# Changing a minibinder against a Leptospiraceae dioxygenase

The target is a dioxygenase from Leptospiraceae, or possibly one domain of it.

Target sequence: MIIVEGIDYIVIPTGDLDSTVKFYSELFDFETIEERSGEFAIMGLDNVNIKLLQLSGTKGALNDTKSPVISFVLDVDDFTEAIGELESKSIQIVKGPESRDGGEFLHFLDPSGNIIEINYKES

Starting binder sequence: DSQELSEAALEALRAALREGRPARLTNSAGEPVVVDMDGLRADQTVLSARLRLFKGDWYLAVEHENPDGNVFEVVKRAYDAALNQ

Backbone model:
Amino acid sequence: MIIVEGIDYIVIPTGDLDSTVKFYSELFDFETIEERSGEFAIMGLDNVNIKLLQLSGTKGALNDTKSPVISFVLDVDDFTEAIGELESKSIQIVKGPESRDGGEFLHFLDPSGNIIEINYKES
Amino acid sequence: DSQELSEAALEALRAALREGRPARLTNSAGEPVVVDMDGLRADQTVLSARLRLFKGDWYLAVEHENPDGNVFEVVKRAYDAALNQ
């Protein structure tokens, strides 16, 4: 048995590191904790860290399964606020918005073609 | 609450894509809506589409096949035709 104390960071494959850092900073207000040009950036938001890992010489979608690589639960009063934000940034929605078991979700693409889920759970 | 487009509506969507113009559809409430097809390419094959209502706004989910055979879905917001005149 191996005891896990928590998640250090979630690794997100990245084609263009600089544009992807800007994307997560502007959309979710992630802040860069550590960055090594051309290699990776570790970004944090409250208690959640992501590591954007640049794959050498590779761009585009890196997830063939059409499954989200991560799901962020939102703290919003109305999920349509998130939809409006995505539309204002010309972000491509690829599933939803839909209701799901007491909440709402959608999937969108980051600059590298990773599928990101955002969701809202009503209390 | 979603409604799959009839074959006739699907052909209208395909024609709009080939001609590079917005698609004009009718939602399940019988109201005309307009969908901008920006970001979809003429070399993609539209396989199916569904028009659904979510919190007062209409959305068109388009299932398409790329030339390499991969199938993807994209979602476009549909607008009230009267508001887009």

All structures and binding outcomes here are computed predictions, and none comes from an experiment.

Trial 1. The binder takes three changes: Phe54 to Ser, Tyr59 to Glu and Glu73 to Ile. Phe54 rests against target Phe79, Pro97, Glu98 and Glu104, Tyr59 against target Ile83 and Pro97, and Glu73 grazes target Val94. Predicted binding is far weaker than for the starting design, which is kept. No reliable bound structure emerges. Losing two aromatic rings around target Pro97 is a plausible cause, though the three effects cannot be separated.

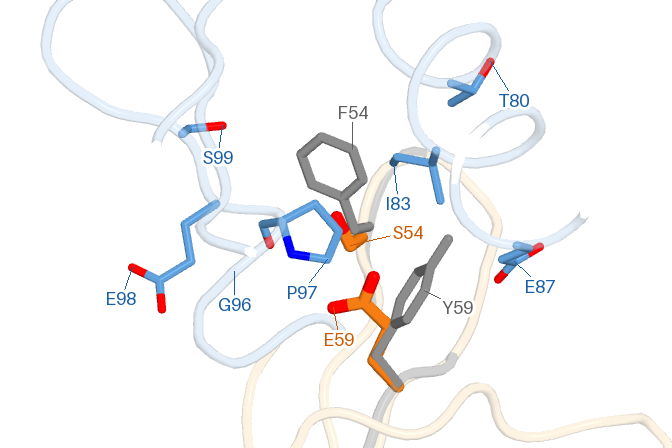
Phe54 to Ser and Tyr59 to Glu are overlaid on the earlier pose, with old side chains gray, new ones orange, and target residues, including Ile83 and Pro97, blue. Only one of the repeated predictions is pictured each time, with dashes for its possible hydrogen bonds; the text goes by what most predictions agree on, which may be fewer bonds.

Trial 2. Binder Tyr59 to His alters the strand residue that covers target Ile83 and Pro97. The calculation strongly disfavors it, and Tyr stays. The variant has no dependable placement on the target. Histidine is smaller and more polar, so it probably covers this nonpolar patch poorly.

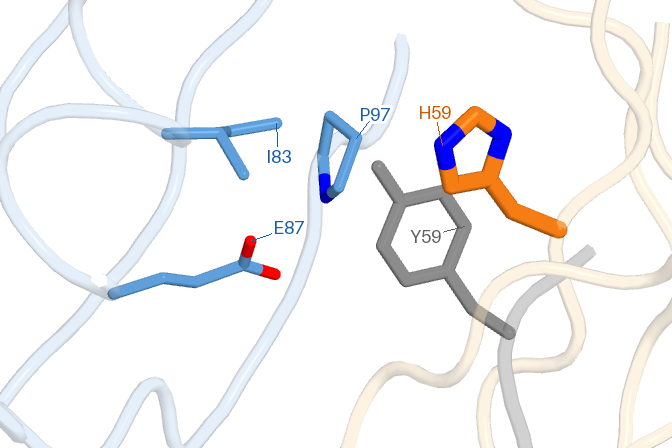
Tyr59 to His is shown with target Ile83, Glu87 and Pro97.

Trial 3. Binder Phe54 to Leu is paired with Val75 to Ile. Phe54 lies on the patch around target Pro97, while Val75 touches target Ile93 and Lys95 and hydrogen bonds through its backbone to Gln92 and Ile93. The pair is predicted to bind far more weakly and is dropped. With no trustworthy structure, neither change can be singled out, although leucine lacks the broad, flat face of a ring.

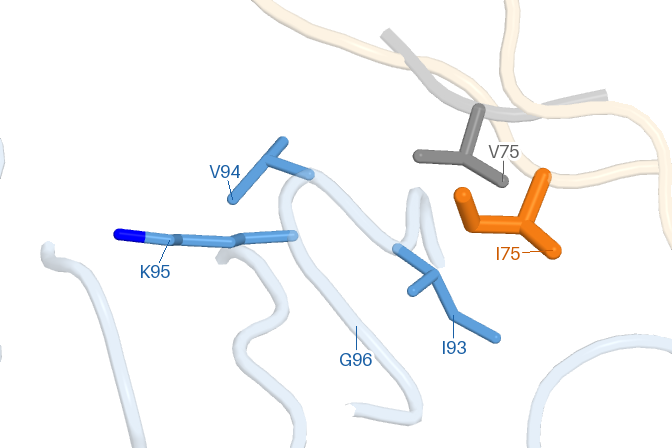
Val75 to Ile appears beside target Ile93, Val94 and Lys95.

Trial 4. The binder changes are Val75 to Leu and Lys76 to Asn. Val75 pairs backbone to backbone with target Ile93, and Lys76 just brushes target Gln92. Predicted binding is much weaker, so neither is kept. No convincing complex forms. Leucine and asparagine both favor strands less than valine does, so the pair may unsettle the binder strand that meets the target.

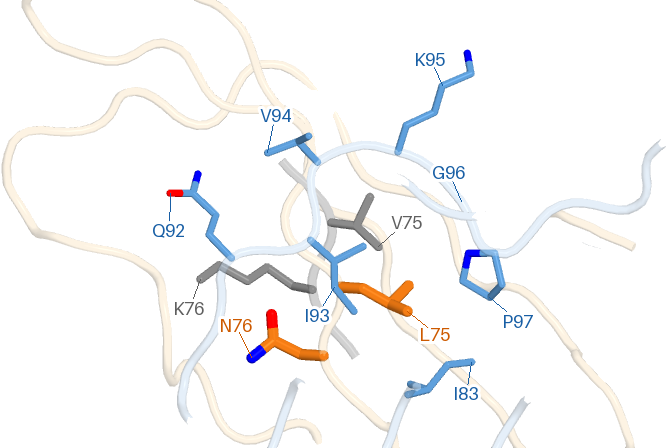
Val75 to Leu and Lys76 to Asn are drawn with target Ile83 and Gln92 through Pro97.

Trial 5. Binder Phe54 to Leu now comes with Lys76 to Tyr, replacing the ring on target Phe79 and Pro97 and the lysine that skims target Gln92. This combination is strongly disfavored by the calculation, leaving the starting design in place. Its contacts cannot be modelled reliably. Both variants with Leu54 fare badly, which suggests a need for a ring, though neither isolates that change.

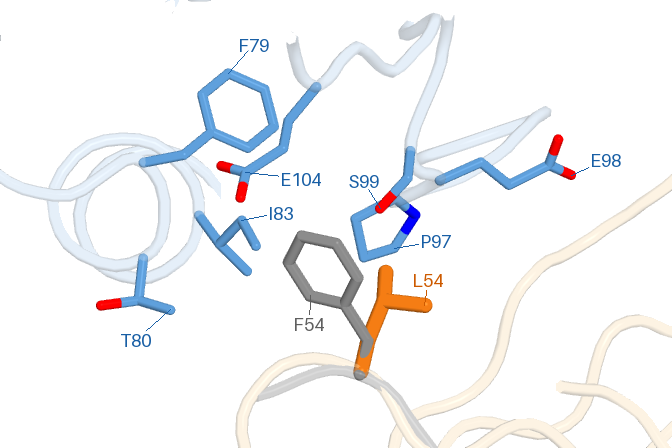
Phe54 to Leu is overlaid on the earlier pose near target Phe79, Pro97 and Glu104.

Trial 6. The binder receives Ala9 to Glu and Phe54 to Trp. Ala9 sits in a helix with no lasting target contact, while Phe54 touches target Phe79, Pro97, Glu98 and Glu104. Predicted binding is stronger, making this the best design so far. Trp54 gives up Phe79, keeps the other contacts and adds a hydrogen bond to target Ser99, while Glu9 stays out of the interface. Tryptophan's broad ring and NH donor offer the likelier explanation, but the changes are only tested together.

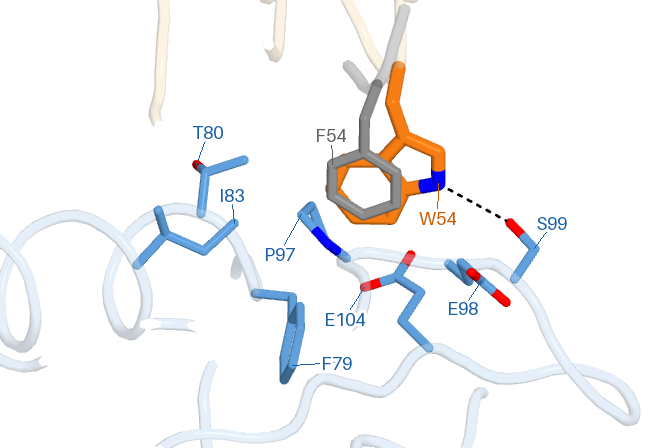
Phe54 to Trp is shown among target Phe79, Pro97, Glu98, Ser99 and Glu104.

Trial 7. Gly39 to Arg, Lys55 to Arg and Tyr59 to Trp enter the binder together. Gly39, in a loop, grazes target Gln92, Lys55 forms a salt bridge with target Glu104, and Tyr59 leans on target Pro97. The variant is predicted to bind far more weakly and is set aside. It yields no dependable structure to explain why. All three side chains grow, so crowding at any one is possible.

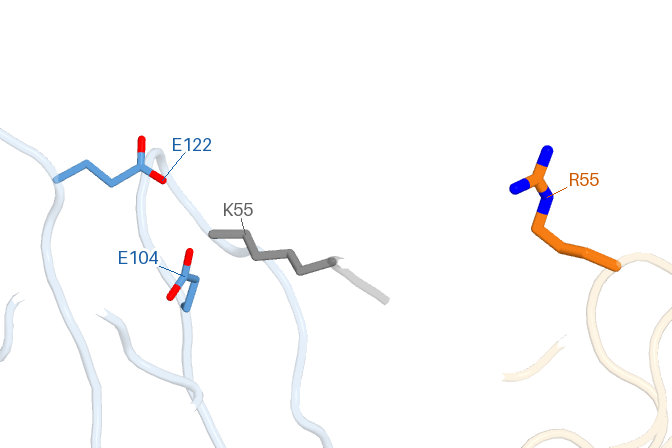
Lys55 to Arg is overlaid on the earlier pose beside target Glu104 and Glu122.

Trial 8. Val74 to Ile and Val75 to Ile alter neighbors on a binder strand, which touch target Gln92 and Ile93 respectively. The calculation favors the pair, and both are carried forward. Ile74 only brushes those two residues, while Ile75 keeps the backbone hydrogen bond to target Ile93 and lies against Ile93, Val94 and Lys95. Isoleucine retains valine's strand-favoring branch at the beta carbon and adds a carbon, so the pair may extend the packing without disturbing the strand.

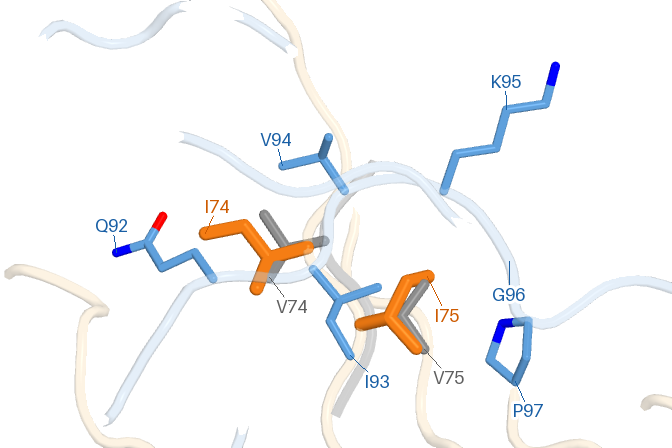
Val74 to Ile and Val75 to Ile appear along target Gln92 through Pro97.

Trial 9. Binder Val71 to Ala trims a strand residue whose backbone hydrogen bonds to target Lys66. Predicted binding is weaker, and Val71 is retained. Ala71 loses that bond and hardly reaches Lys66. Elsewhere, binder Arg77 trades its salt bridge and packing with target Glu87 for a backbone hydrogen bond, and binder Trp54 moves its hydrogen bond from target Ser99 to Glu104. These scattered differences suggest that the binder sits a little differently.

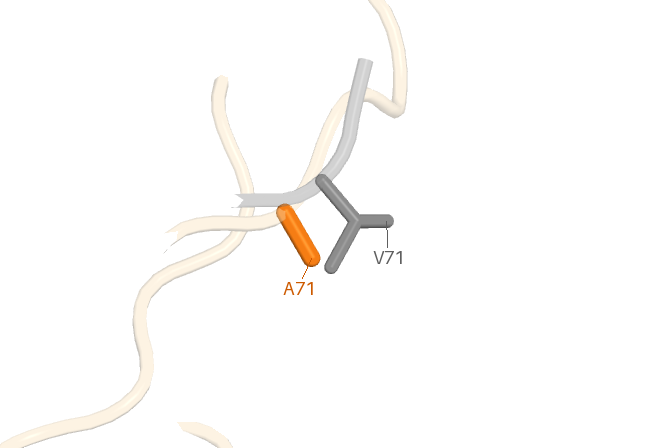
Val71 to Ala is shown with no target residue near enough to draw.

Trial 10. Binder Glu73 to His accompanies Arg77 to Gln. Glu73 lightly touches target Ile93 and Val94, and Arg77 forms a salt bridge with target Glu87. The calculation strongly disfavors the variant, which is discarded. No credible bound arrangement is found. Neutral glutamine cannot preserve the charge pair, a likely cost, though His73 may also contribute.

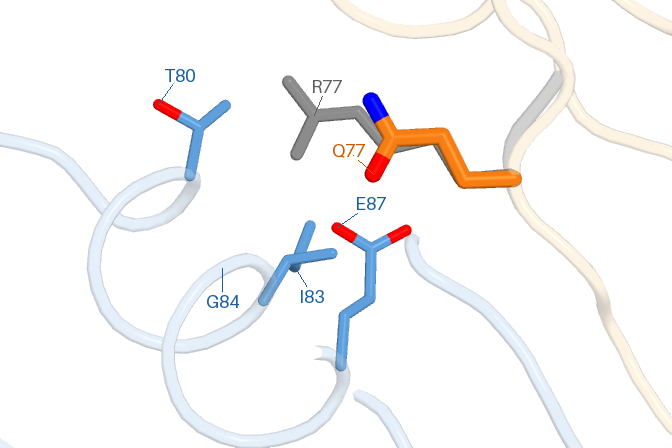
Arg77 to Gln is overlaid on the earlier pose near target Ile83 and Glu87.

Trial 11. The binder changes are Ser2 to Glu, Met37 to Pro and Lys55 to Gly. Only Lys55 contacts the target steadily, reaching from its loop to form salt bridges with Glu104 and Glu122. Predicted binding is far weaker, and none is kept. None of the new residues holds a target contact. Removing a positive charge from an acidic patch probably hurts, although proline and glycine could also reshape their loops.

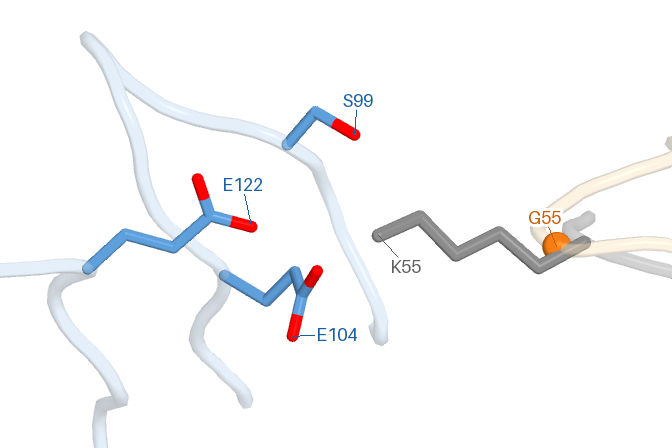
Lys55 to Gly is drawn with target Ser99, Glu104 and Glu122.

Trial 12. Binder Gly39 to Ile adds a side chain to a loop residue whose backbone now hydrogen bonds to target Gln92. The variant is predicted to bind much more weakly, so glycine stays. Its position on the target is uncertain. The loop may need glycine's small size or backbone freedom, which would also fit the result with Arg39 in trial 7.

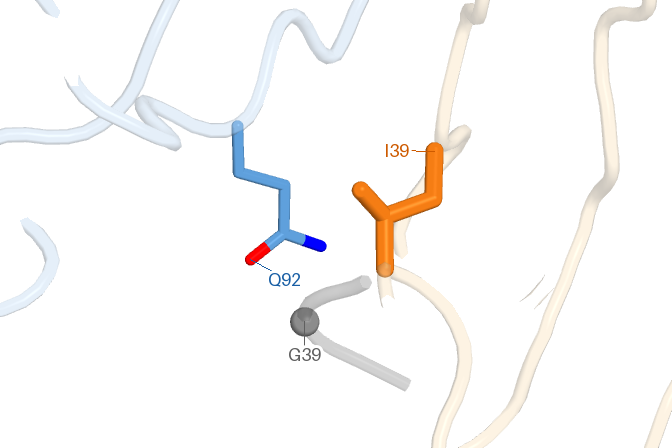
Gly39 to Ile appears next to target Gln92.

Trial 13. Binder Ile74 to Val is combined with Ile75 to Leu. Ile74 skims target Gln92 and Ile93, while Ile75 lies along target Ile93, Val94 and Lys95. Both isoleucines remain, as the pair is strongly disfavored by the calculation. No reliable complex results. Since Val74 is tolerated in earlier designs and Leu75 also features in trial 4, position 75 probably needs beta branching.

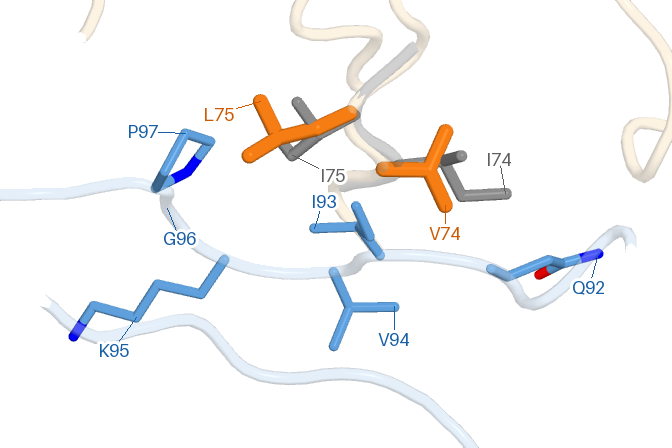
Ile74 to Val and Ile75 to Leu are overlaid on the earlier pose along target Gln92 through Pro97.

Trial 14. Binder Tyr59 to Trp is made alone, at the ring resting on target Ile83 and Pro97. Predicted binding is stronger, and this becomes the best design so far. Trp59 touches the same residues. Binder Trp54 now reaches target Ile83, and binder Ile75 gains a backbone hydrogen bond to target Gln92, while binder Arg77 keeps only its salt bridge to target Glu87. The larger ring seems to cover the nonpolar patch better, a benefit hidden among the grouped changes of trial 7.

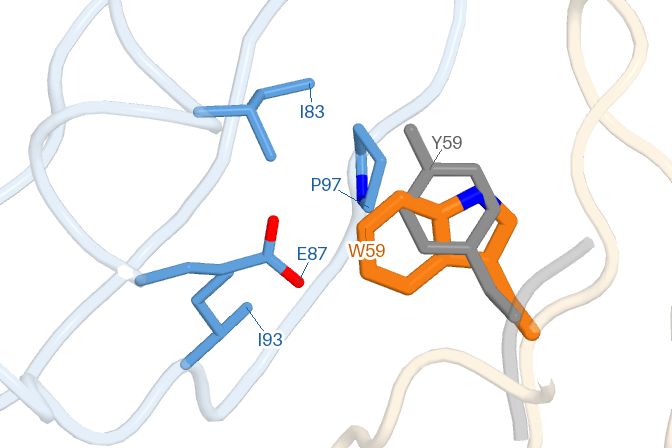
Tyr59 to Trp is shown with target Ile83, Glu87, Ile93 and Pro97.

Trial 15. Binder Pro67 to Ala affects a loop residue with no persistent target contact. Predicted binding is essentially unchanged, and the change is not adopted. Ala67 makes no steady contact either, so the interface appears not to depend on proline's rigidity here.

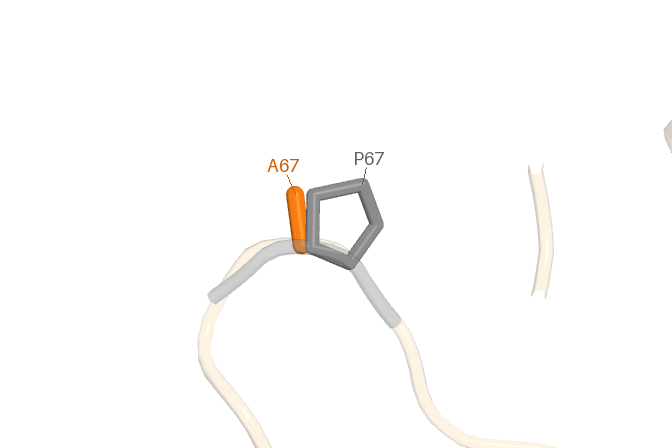
Pro67 to Ala is shown without target residues, as none lies close enough.

Trial 16. Glu73 to Trp and Arg77 to Tyr put rings on a binder strand, where Glu73 grazes target Val94 and Arg77 pairs with target Glu87. The calculation strongly disfavors them, and both are dropped. There is no dependable structure to inspect. As in trial 10, losing the salt bridge is a reasonable explanation, but again position 73 changes too.

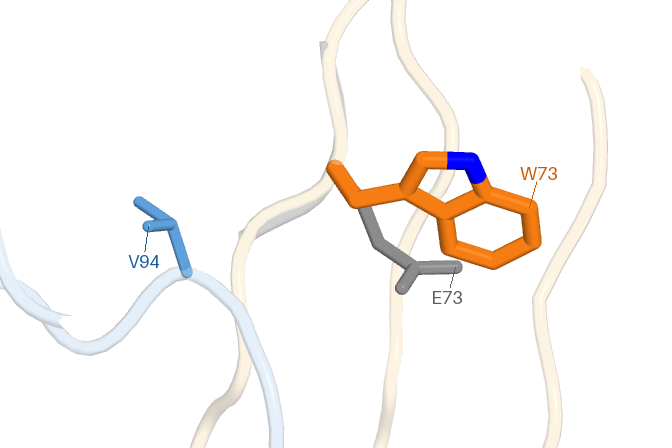
Glu73 to Trp is overlaid on the earlier pose beside target Val94.

Trial 17. Binder Arg52 to Phe replaces a strand residue that hydrogen bonds to the backbone of target Pro97. Predicted binding is far weaker, so Arg52 stays. The variant finds no convincing placement. Phenylalanine's side chain cannot donate a hydrogen bond, which suggests that this spot needs a polar partner for the target backbone.

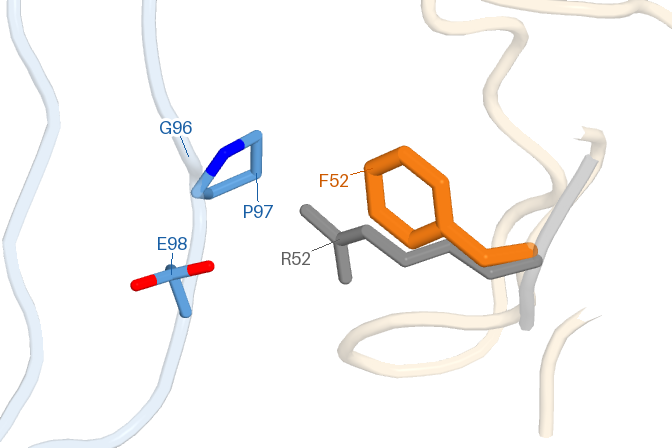
Arg52 to Phe is overlaid on the earlier pose near target Gly96, Pro97 and Glu98.

Trial 18. The binder takes Arg52 to Tyr, Ile74 to Ala and Arg77 to Lys. The old residues respectively bond to the backbone of target Pro97, rest on target Gln92 and pair with target Glu87. This variant is predicted to bind far more weakly and is not kept. Its contacts are uncertain. Another ring at position 52 could be enough to explain the loss, though the shorter Ala74 and Lys77 may add to it.

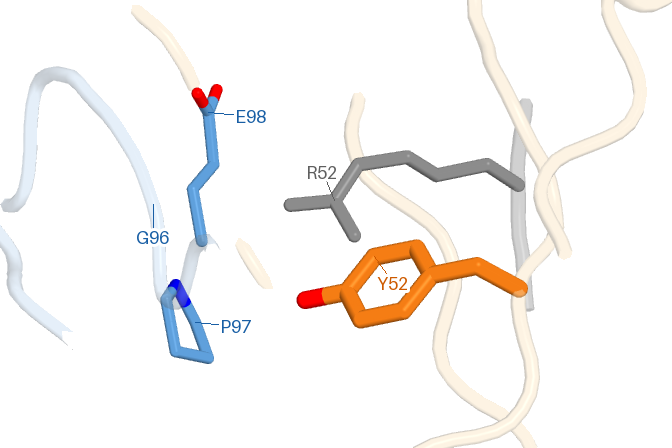
Arg52 to Tyr appears beside target Gly96, Pro97 and Glu98.

Trial 19. The binder changes are Gln3 to Val, Lys55 to Arg and Val71 to Ser. Gln3 has no lasting target contact, Lys55 pairs with target Glu104, and the Val71 backbone bonds to target Lys66. The calculation favors the set, and all three are kept. Arg55 forms salt bridges with both target Asp78 and Glu104, Ser71 preserves the backbone bond, and Val3 stays out of the interface. The backbone hydrogen bond to target Gln92 passes from binder Ile75 to Gly39. Arginine's broad charged group may help by spanning two acids, though its effect is not isolated.

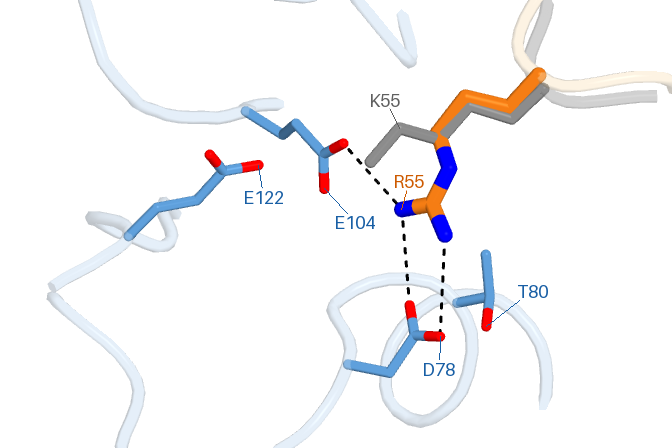
Lys55 to Arg is drawn with target Asp78, Thr80, Glu104 and Glu122.

The best design overall comes from trial 19 and accumulates the changes of trials 6, 8, 14 and 19. It is predicted to bind far more tightly than the starting design, and its interface is modelled with confidence.

Final binder sequence: DSVELSEAELEALRAALREGRPARLTNSAGEPVVVDMDGLRADQTVLSARLRLWRGDWWLAVEHENPDGNSFEIIKRAYDAALNQ

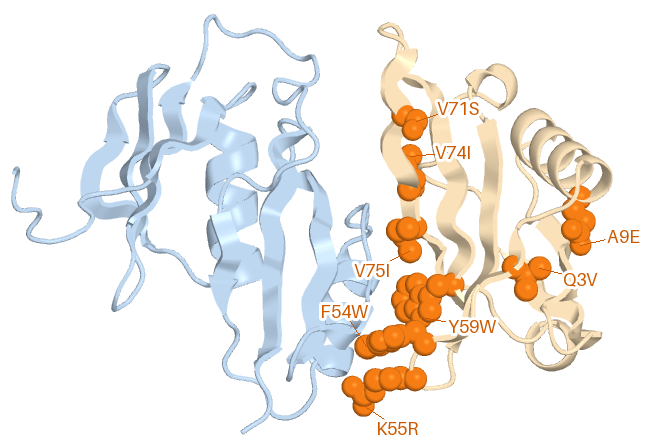
The whole final complex shows the target in pale blue and the binder in pale orange, with side chains that differ from the start as orange spheres.

For this target, the predictions favor large aromatic side chains at binder positions 54 and 59, covering target Ile83 and Pro97. The best design has tryptophan at both, with Trp54 also hydrogen bonding to target Ser99. They also favor a binder strand that pairs with the backbone of target Ile93 and carries a beta-branched residue at 75, with isoleucine at both 74 and 75 the preferred combination.

Around this nonpolar center, the predictions favor three binder arginines: Arg52 for the backbone of target Gly96 and Pro97, Arg55 for target Asp78 and Glu104, and Arg77 for target Glu87. The case for the last two rests on grouped changes. Binder Gly39 and either Val71 or Ser71 add backbone hydrogen bonds to target Gln92 and Lys66, respectively.

The clearest things to avoid in the binder, each disfavored by the calculation on its own, are Ile at 39, Phe at 52, His at 59 and Ala at 71. Grouped changes also argue, less directly, against losing the ring at 54, placing Leu at 75, or removing the positive charge at 55 or 77.